# Fitting an antibody to a charged loop surface on a deaminase

The site on this deaminase posed an awkward chemical problem. It consisted mostly of loops, with acidic and basic side chains, exposed backbone and a few nonpolar patches close together. A binder had to cover those patches while compensating polar groups for the water it displaced.

Target sequence: MLKIVSTNQAPQAIGPYSQAICVNGMVYTSGQIGLTPSGEMVQGIEAQTRQVLENLKAILKNAGSGFDKVVKTTIFLSDMDNFGIVNGIYAEFFGEHKPARSTVAVKSLPKEALVEIECIALSN

Starting antibody Fv: VH: QVQLVQSGAEVKKPGSSVKVSCKASGYKFIIAHTSWVRQAPGQGLEYLGYIDWWEGAANYNDKFKGRVTITADKSTSTAYMELSSLRSEDTAVYYCARRSIKKEPFGLDVWGQGTMVTVSS VL: DVVMTQSPLSLPVTLGQPASISCRSSQSLLESNGDNLLYWFQQRPGQSPRRLIYKASNRDSGVPDRFSGSGSGTDFTLKISRVEAEDVGVYYCMQAFQTPYTFGQGTKLEIK

A model of the two together, with the target as the first chain:
């Protein structure tokens, strides 16, 4: 059945959502923005991208997964001009693993974030 | 000017409820949280919880066992804290405080003036 | 809940002398990014709390430089290099590492 993923190593889910859901051998994460686990928004696109990926890393680990098991990412940007910076940091975290990916620019992101990323991954 | 202005003092009987307001000005409240803290006479500070303005959702200190409700009205830039089933030990000054999410420094950086709530028979 | 323990609880100090307040947490307040999520507040008689120090060691704007904070992990200290009359009040440490935020018991500073 559905398994709720919750870790204090990523920002708490304080609304009608979970950090991730595990079902049928798959992990579906909520989109992550550049908040520290304590809820502080880090400043700037580089810092926010790193924080987003650290949050996803913690959530995936708690779900028995990891970046090497991610099958799909979706990247939401406040401005497509940030793509190069985001892509470079993304590549650092995924290494040689290359999940399917969509990248889009949107009108706005929660709490005026500059980047949001969600993942779908295999779980154990 | 960043300001939090609270409603006036209240005297309440045991078993009733109180609702304290906190009007915010001078900042974008949807990128900050409003927290509530109380202080009984001669005592220390006790955290009640906060509201996330974007989500419209609150996080509560379990100590209050569902007696506290924190809400917000975006149209008036006002947060509310309601405490039900009042007891004499709920007599305290109730503060609202801003938790800035985006701007340094993080934490409870701006406080309201406090609202005295007296619970007596 | 994270327990915060202050020492001393009462601090009589001669005007012009230094003062030191200790705060200990029941768990580390060090976040993965290197920040210690420990804060110091001053509450003067009859007033709302005022933040003095954020993230263990950073002085807020408008706070006199005689106030300084130090420490990491579980042990933290607030120092006043030269106590002045307006420093009378109660000082609280607070952790913001996890909710609910919790405060130390308070240290009442008085001029003797």
């Amino acid at each position: 059945m559905l398994k709720i993923v919750s870790t204090n190593q990523a920002p708490q889910a304080i609304g009608p959502y979970s950090q991730a859901i595990c079902v049928n051998g798959m992990v579906y994460t909520s989109g992550q923005i550049g908040l520290t686990p304590s809820g502080e928004m880090v400043q700037g696109i580089e810092a926010q991208t790193r924080q987003v990926l650290e949050n996803l890393k913690a959530i995936l680990k708690n779900a028995g997964s990891g970046f090497d098991k991610v099958v799909k990412t979706t990247i939401f940007l406040s401005d497509m001009d940030n793509f190069g910076i985001v892509n470079g940091i993304y590549a650092e975290f995924f290494g040689e693993h290359k999940p399917a990916r969509s990248t889009v620019a949107v009108k706005s992101l929660p709490k005026e974030a500059l980047v949001e990323i969600e993942c779908i991954a295999l779980s154990n | 000017q960043v300001q939090l202005v609270q409603s006036g003092a209240e005297v309440k009987k045991p078993g009733s409820s109180v609702k304290v307001s906190c009007k915010a000005s001078g900042y974008k409240f949807i990128i900050a949280h409003t927290s509530w803290v109380r202080q009984a006479p001669g005592q220390g500070l006790e955290y009640l919880g906060y509201i996330d303005w974007w989500e419209g959702a609150a996080n509560y200190n379990d100590k209050f066992k569902g007696r506290v409700t924190i809400t917000a009205d975006k149209s008036t830039s006002t947060a509310y804290m309601e405490l039900s089933s009042l007891r004499s030990e709920d007599t305290a000054v109730y503060y609202c405080a801003r938790r800035s999410i985006k701007k340094e420094p993080f934490g409870l950086d701006v406080w309201g003036q406090g609202t005295m709530v007296t619970v007596s028979s | 809940d994270v327990v915060m323990t202050q020492s001393p609880l009462s601090l009589p100090v001669t005007l012009g002398q230094p003062a030191s307040i200790s705060c200990r947490s029941s768990q580390s307040l060090l976040e993965s990014n290197g920040d210690n999520l420990l804060y110091w507040f001053q509450q003067r008689p009859g007033q709302s709390p005022r933040r003095l120090i954020y993230k263990a060691s950073n002085r807020d704007s408008g706070v006199p430089d005689r106030f300084s904070g130090s420490g990491s992990g579980t042990d933290f200290t607030l120092k006043i290099s030269r106590v002045e009359a307006e420093d009378v009040g109660v000082y609280y440490c607070m952790q913001a590492f996890q909710t609910p935020y919790t405060f130390g018991q308070g240290t009442k500073l008085e001029i003797k």

Every structure and outcome here was predicted, and none came from measurement. Binder residues carry H: or L: for the heavy or light chain and are numbered sequentially along each, while target residues have no prefix. Each candidate was built on and compared with the best design so far, the incumbent.

## Candidate 1

H:F106L + L:A96L changed both CDR3 loops. H:Phe106 had lain against Ser38, Gly39 and Glu40, while L:Ala96 only grazed Ser38. Predicted affinity was essentially unchanged, and the starting design stayed.

H:Leu106 had no lasting contact, and L:Leu96 still grazed Ser38. New hydrogen bonds, from H:Arg99 to the Ser38 backbone and from L:Tyr39 to Glu40, may have offset the lost packing.

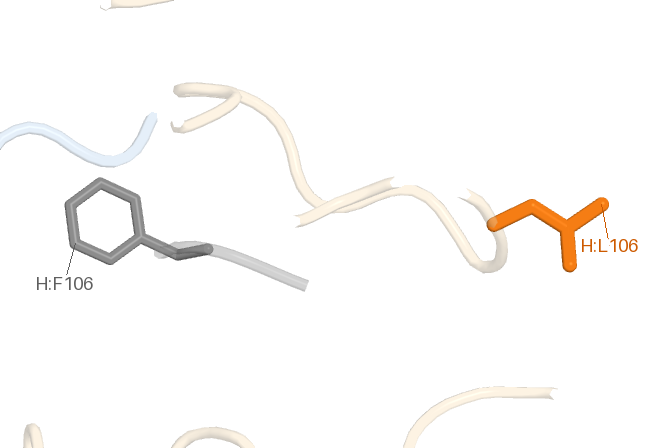
H:F106L is shown with the old binder laid onto the new pose, the old side chain gray and the new orange; target residues, blue in other close-ups, are too distant to appear. Here and below, any dashes link polar atoms that lie close in one sampled model; some don't hold up in repeat predictions, and the text doesn't count them.

## Candidate 2

In H:H33R + H:E55D + H:R99K + L:F97Y, the outgoing heavy-chain residues had made light contacts: H:His33 with Lys111, H:Glu55 with Gly15 through Tyr17, and H:Arg99 with Ser38 and Gly39. L:Phe97 had no steady partner. The modelled interface deteriorated sharply.

The antibody could not be placed reliably, so no contacts were available to explain the loss or single out a replacement.

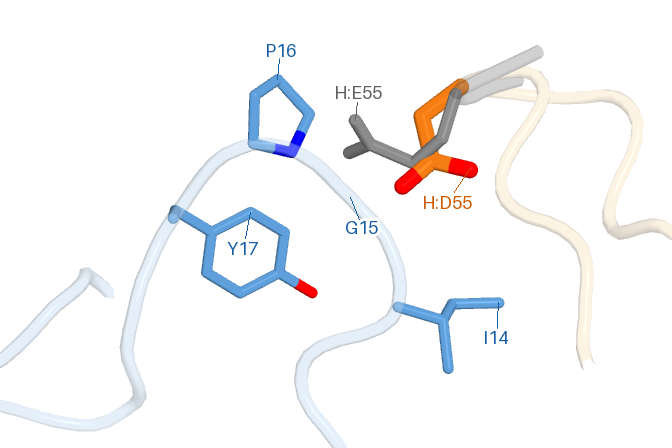
H:E55D is shown near Ile14, Gly15, Pro16 and Tyr17, with the variant laid onto the earlier pose.

## Candidate 3

L:E31H replaced a CDR-L1 glutamate that rested against Pro37 and hydrogen-bonded to the backbone and side chain of Ser38. Predicted affinity fell steeply.

No dependable binding geometry emerged. A carboxylate can accept hydrogen bonds from an amide and a hydroxyl together, and histidine may have been unable to reproduce that arrangement or to fit there.

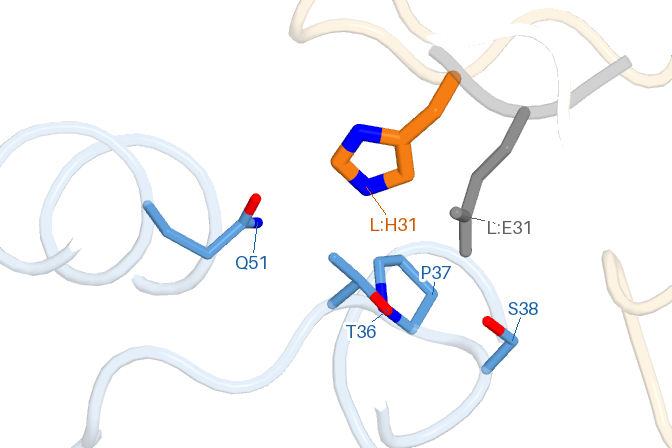
L:E31H is shown with Thr36, Pro37, Ser38 and Gln51.

## Candidate 4

L:N33H altered a residue further along CDR-L1 that just brushed Thr36. The result was a better predicted binder and became the incumbent.

L:His33 lightly touched both Thr36 and Gln51, which lay in a target helix. The larger polar ring may have helped by reaching that helix, though such faint contacts offered only a partial explanation.

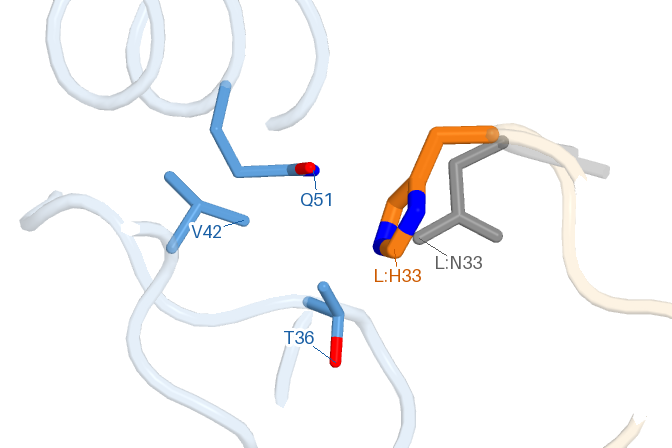
L:N33H is shown with Thr36, Val42 and Gln51.

## Candidate 5

H:R99K + H:I101V + H:K103S + H:F106M reworked CDR-H3. H:Ile101 had shared a backbone hydrogen bond with Met41 and leaned on Lys111, and H:Phe106 had covered Gly39 and Glu40. H:Arg99 had skimmed Ser38 and Gly39, as H:Lys103 had Gln43. The combination was predicted to be severely damaging.

The complex had no trustworthy pose. Several modest changes might together have reshaped the loop, but their effects could not be separated.

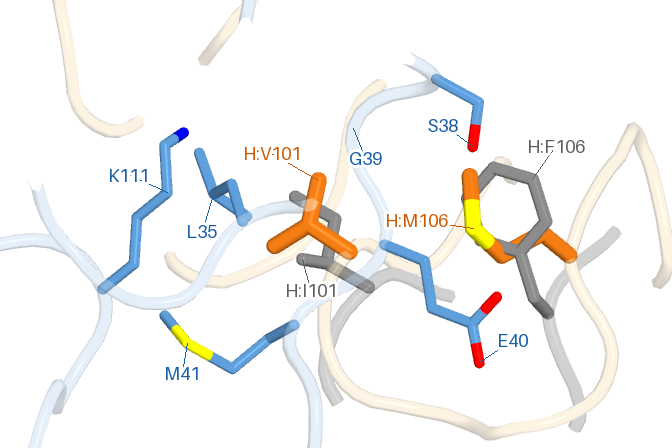
H:I101V and H:F106M are shown with Leu35, Ser38 through Met41, and Lys111.

## Candidate 6

H:A32D + H:H33Q + H:Y50L + H:R99N spanned all the heavy-chain CDRs. H:Ala32 had no regular contact, H:His33 grazed Lys111, H:Tyr50 by now only grazed Ile14, and H:Arg99 skimmed Ser38 and Gly39. Predicted affinity rose, and all four replacements were carried forward.

H:Gln33 lightly touched Ile14 and Lys111, H:Leu50 brushed Ile14, and H:Asp32 and H:Asn99 had no steady partners. The H:Lys102 backbone regained a hydrogen bond to Gln43. Reduced positive charge may have suited the approach of Lys111, but no single replacement could be credited.

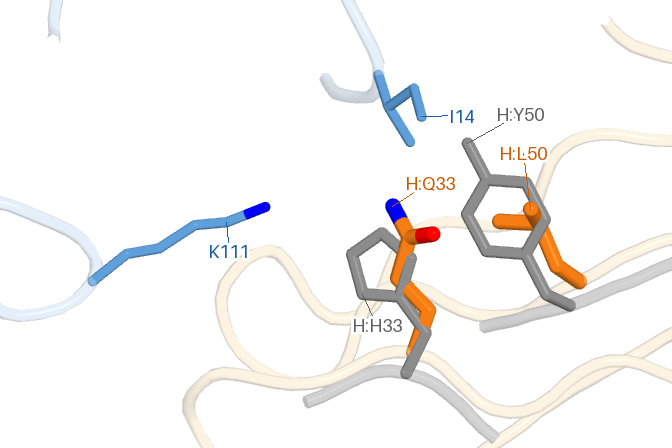
H:H33Q and H:Y50L are shown with Ile14 and Lys111.

## Candidate 7

H:G56E + H:K103H changed positions in CDR-H2 and CDR-H3 that lacked persistent target contacts. The pair was predicted to be tolerated, without a gain, so the incumbent stayed.

Neither new side chain engaged the target, which probably explained the indifference. L:His33 settled against Gln51 with no evident net benefit.

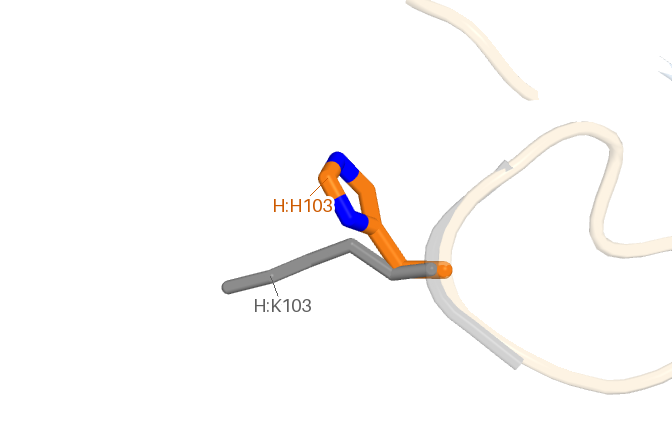
H:K103H is shown with no target residue near enough to draw.

## Candidate 8

H:K103H + L:D35N combined the same CDR-H3 replacement with one in CDR-L1. H:Lys103 had no steady contact, while L:Asp35 sat close to the similarly charged Glu40. The modelled interface improved, making this the incumbent.

H:His103 grazed Glu112, and L:Asn35 made no lasting contact. Ser38 lost its hydrogen bonds with L:Glu31 but gained one with the L:Phe97 backbone. Relief of repulsion from Glu40 seemed the likeliest cause, since the previous pairing with H:K103H had brought no gain, although L:D35N was never tried alone.

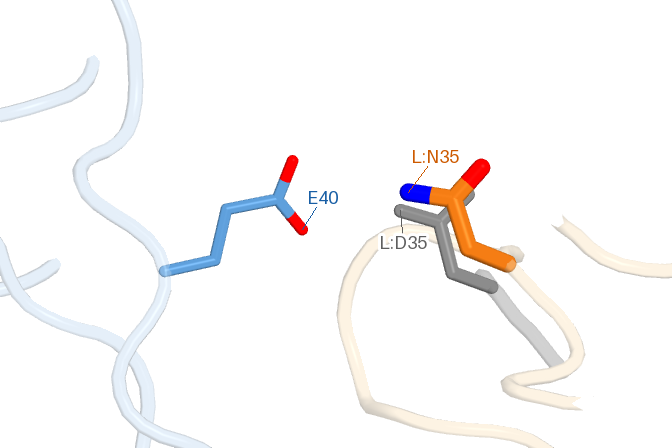
L:D35N is shown with Glu40.

## Candidate 9

H:A57V + H:H103R enlarged a CDR-H2 alanine that lay against Ile14 and the histidine that grazed Glu112. This was expected to be a much weaker binder.

H:Val57 still met Ile14, now joined by H:Asp52 and H:Glu55. H:Arg103 formed a salt bridge with Glu112, while H:Lys102 lost its own. Competition for that carboxylate or crowding around Ile14 could have been responsible.

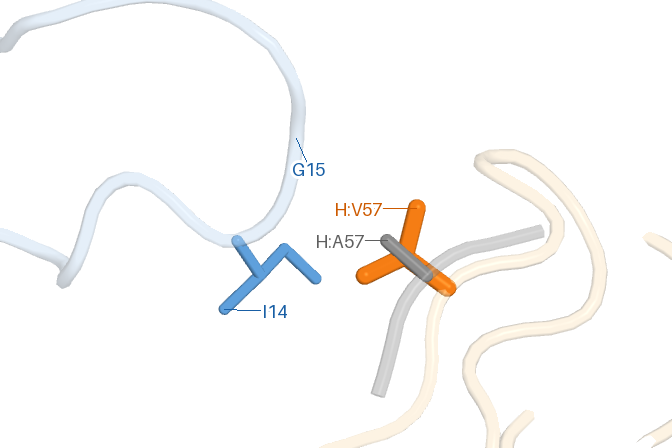
H:A57V is shown with Ile14 and Gly15.

## Candidate 10

H:I101N put an amide in place of the CDR-H3 isoleucine that leaned on Lys111 and paired with the Met41 backbone. Predicted affinity fell a long way.

H:Asn101 hydrogen-bonded to Gly39, Met41 and Gln43 and lay against Glu40 and Met41, but left Lys111. Despite extra packing elsewhere, H:Lys102 lost Met41 and Gln43, and H:Lys28 lost its salt bridge to Glu112. The polar side chain apparently rearranged the loop, and its hydrogen bonds may not have repaid the cost of shedding water.

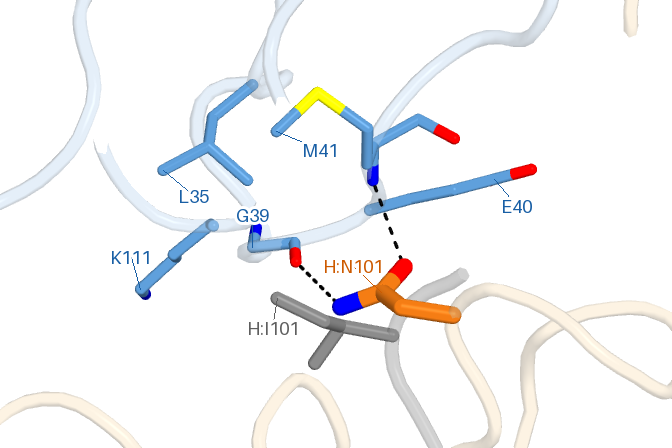
H:I101N is shown with Leu35, Gly39, Glu40, Met41 and Lys111.

## Candidate 11

H:D52G removed the CDR-H2 side chain that formed a salt bridge with Lys111. The variant was a far poorer predicted binder.

Its position on the target was uncertain. Glycine offered no polar side chain and added backbone flexibility, so it may have both deprived Lys111 of a partner and loosened the loop.

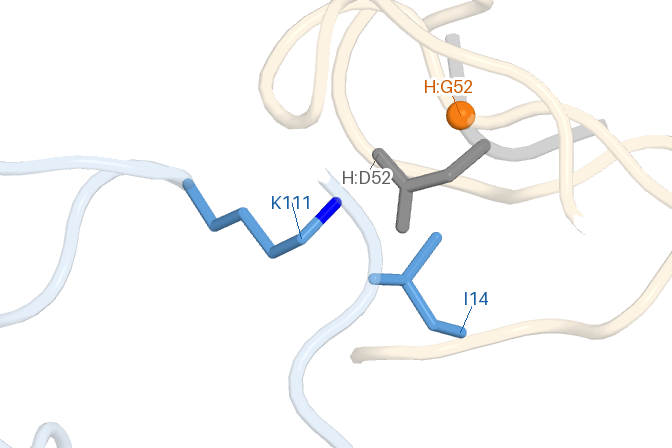
H:D52G is shown with Ile14 and Lys111.

## Candidate 12

L:A96L, this time alone, enlarged the CDR-L3 alanine at the edge of Ser38. The modelled interface deteriorated.

Leucine made no closer contact with Ser38, and the salt bridge between H:Lys102 and Glu112 disappeared. The added bulk may have nudged CDR-H3. In candidate 1, the accompanying H:F106L could have left room for it.

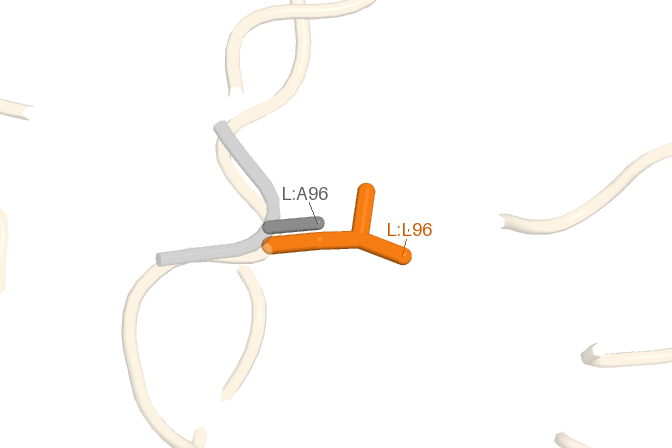
L:A96L is shown with no target residue within drawing distance.

## Candidate 13

H:L50Y + H:F106I + L:E31Y + L:D60S involved both chains. H:Leu50 had brushed Ile14, H:Phe106 had covered Ser38 through Glu40, and neither light-chain residue had a steady contact at this stage. The set was predicted to be highly damaging.

No reliable pose was found, leaving the cause unresolved. Like candidate 3, it placed a ring at L:31, but the other replacements could equally have mattered.

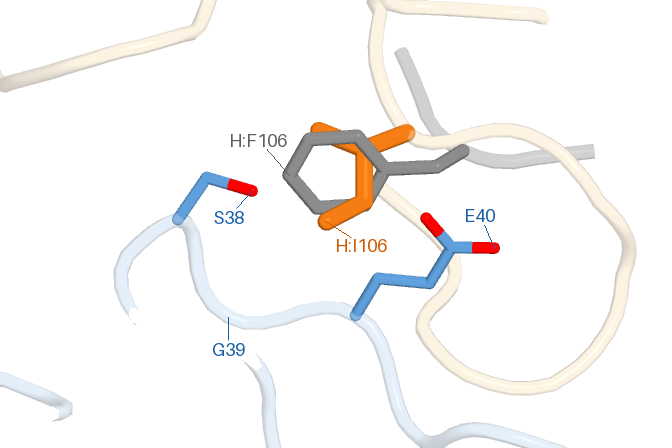
H:F106I is shown with Ser38, Gly39 and Glu40.

## Candidate 14

H:E55I exchanged a CDR-H2 glutamate, in loose contact with Ile14 through Tyr17, for a branched hydrocarbon. Predicted affinity fell sharply.

H:Ile55 nestled against Ile14, while L:Phe97 lost its hydrogen bond to Ser38. These changes hardly explained so large an effect, though glutamate may have contributed useful negative charge near Lys111.

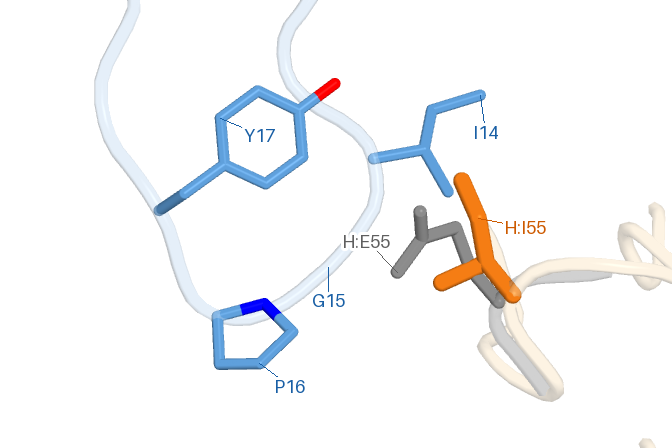
H:E55I is shown with Ile14, Gly15, Pro16 and Tyr17.

## Candidate 15

H:D52Q + L:F97Y changed the aspartate paired with Lys111 and the CDR-L3 residue whose backbone bonded to Ser38. The outcome was a poorer predicted binder.

L:Tyr97 kept that bond. H:Gln52 turned to Ile14, packing against it and hydrogen-bonding to its backbone, while H:Glu55 took over the Lys111 salt bridge. Such partial compensation might explain why the loss was smaller than with glycine at H:52.

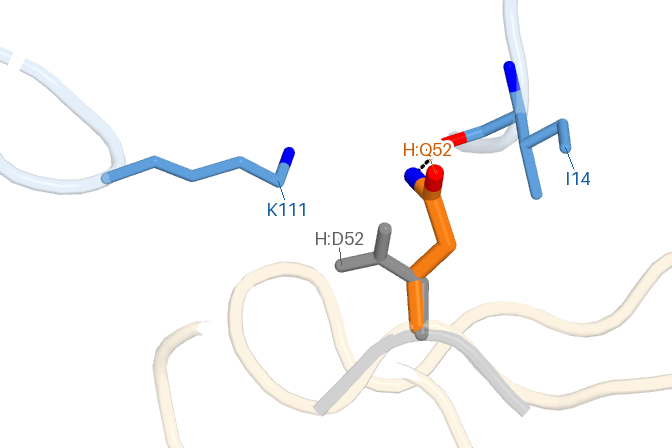
H:D52Q is shown with Ile14 and Lys111.

## Candidate 16

H:F106I, now on its own, replaced the ring lying across Ser38, Gly39 and Glu40. This candidate was expected to be a weaker binder.

Isoleucine reached only Glu40, L:His33 lost its packing against Val42, and L:Phe97 lost its bond to Ser38. A flat ring probably suited the exposed backbone around Gly39 better. Leucine had been tolerated in candidate 1, but alongside another replacement and new hydrogen bonds.

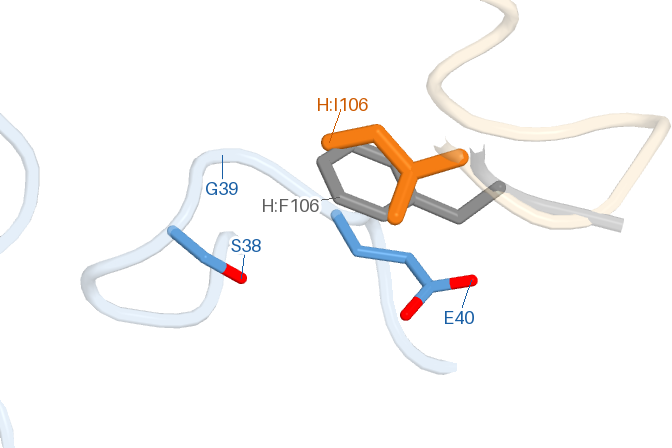
H:F106I is shown beside Ser38, Gly39 and Glu40.

## Candidate 17

H:I31Q altered a CDR-H1 isoleucine that by then rested against Glu112. The modelled interface deteriorated greatly.

Glutamine kept that packing and added a hydrogen bond to Glu112. H:Asn59 met Ile14 and H:Lys102 bonded to the Lys111 backbone, while L:Phe97 lost Ser38. The contacts did not account for the size of the loss, although burying an amide may have been costly.

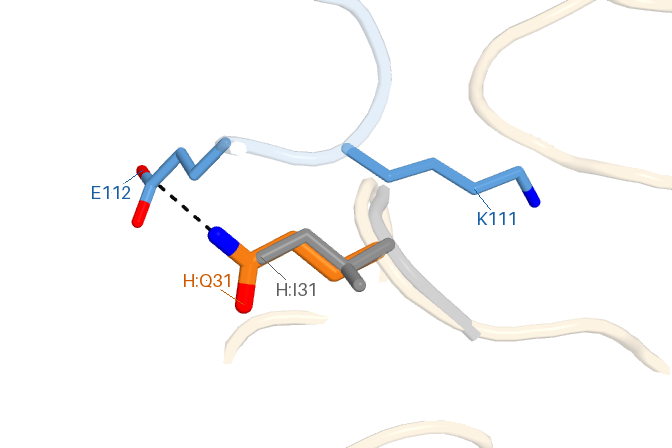
H:I31Q is shown with Lys111 and Glu112.

## The final design and what the target favored

Candidate 8 was the overall best and a far better predicted binder than the start, with a confidently modelled interface. It carried H:A32D + H:H33Q + H:Y50L + H:R99N + H:K103H + L:N33H + L:D35N.

Final sequence: VH: QVQLVQSGAEVKKPGSSVKVSCKASGYKFIIDQTSWVRQAPGQGLEYLGLIDWWEGAANYNDKFKGRVTITADKSTSTAYMELSSLRSEDTAVYYCARNSIKHEPFGLDVWGQGTMVTVSS VL: DVVMTQSPLSLPVTLGQPASISCRSSQSLLESHGNNLLYWFQQRPGQSPRRLIYKASNRDSGVPDRFSGSGSGTDFTLKISRVEAEDVGVYYCMQAFQTPYTFGQGTKLEIK

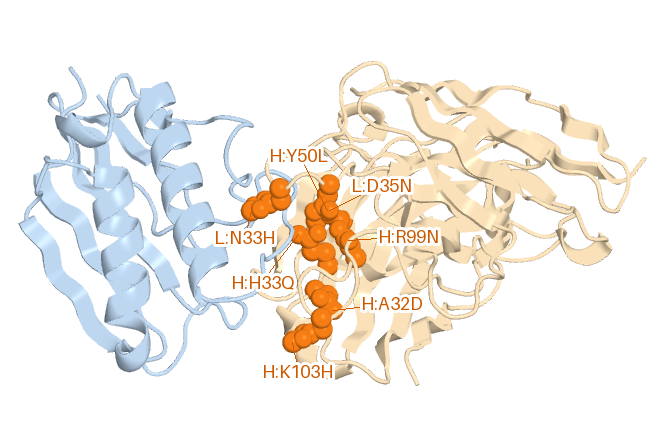
The final complex is shown with the target pale blue, the binder pale orange and side chains differing from the start as orange spheres.

The predictions favored matched charges: acidic H:Asp52 opposite Lys111, basic H:Lys28 and H:Lys102 opposite Glu112, and L:Lys55 opposite Glu40, probably helped by a neutral residue at L:35. They also preferred glutamate to isoleucine at H:55.

Around those charges they favored nonpolar packing, with H:Ile31 on Glu112, H:Ile101 on Lys111 and the H:Phe106 ring across Ser38 through Glu40. H:Trp54 on Pro110 and Lys111 and the small H:Ala57 on Ile14 added to this surface, though neither was tested alone. Histidine at L:33 reached Val42 and hydrogen-bonded to Gln51, while the backbones of H:Ile101, H:Lys102 and L:Phe97 held Met41, Gln43 and Ser38, respectively.

The predictions argued against amides at H:31 or H:101, removal of the H:52 acid, histidine at L:31, isoleucine at H:106 and extra bulk at L:96 alone. New hydrogen bonds and salt bridges repeatedly accompanied lower predicted affinity, so the favored approach was to preserve the existing packing and charge pairs while adjusting lightly engaged positions around them.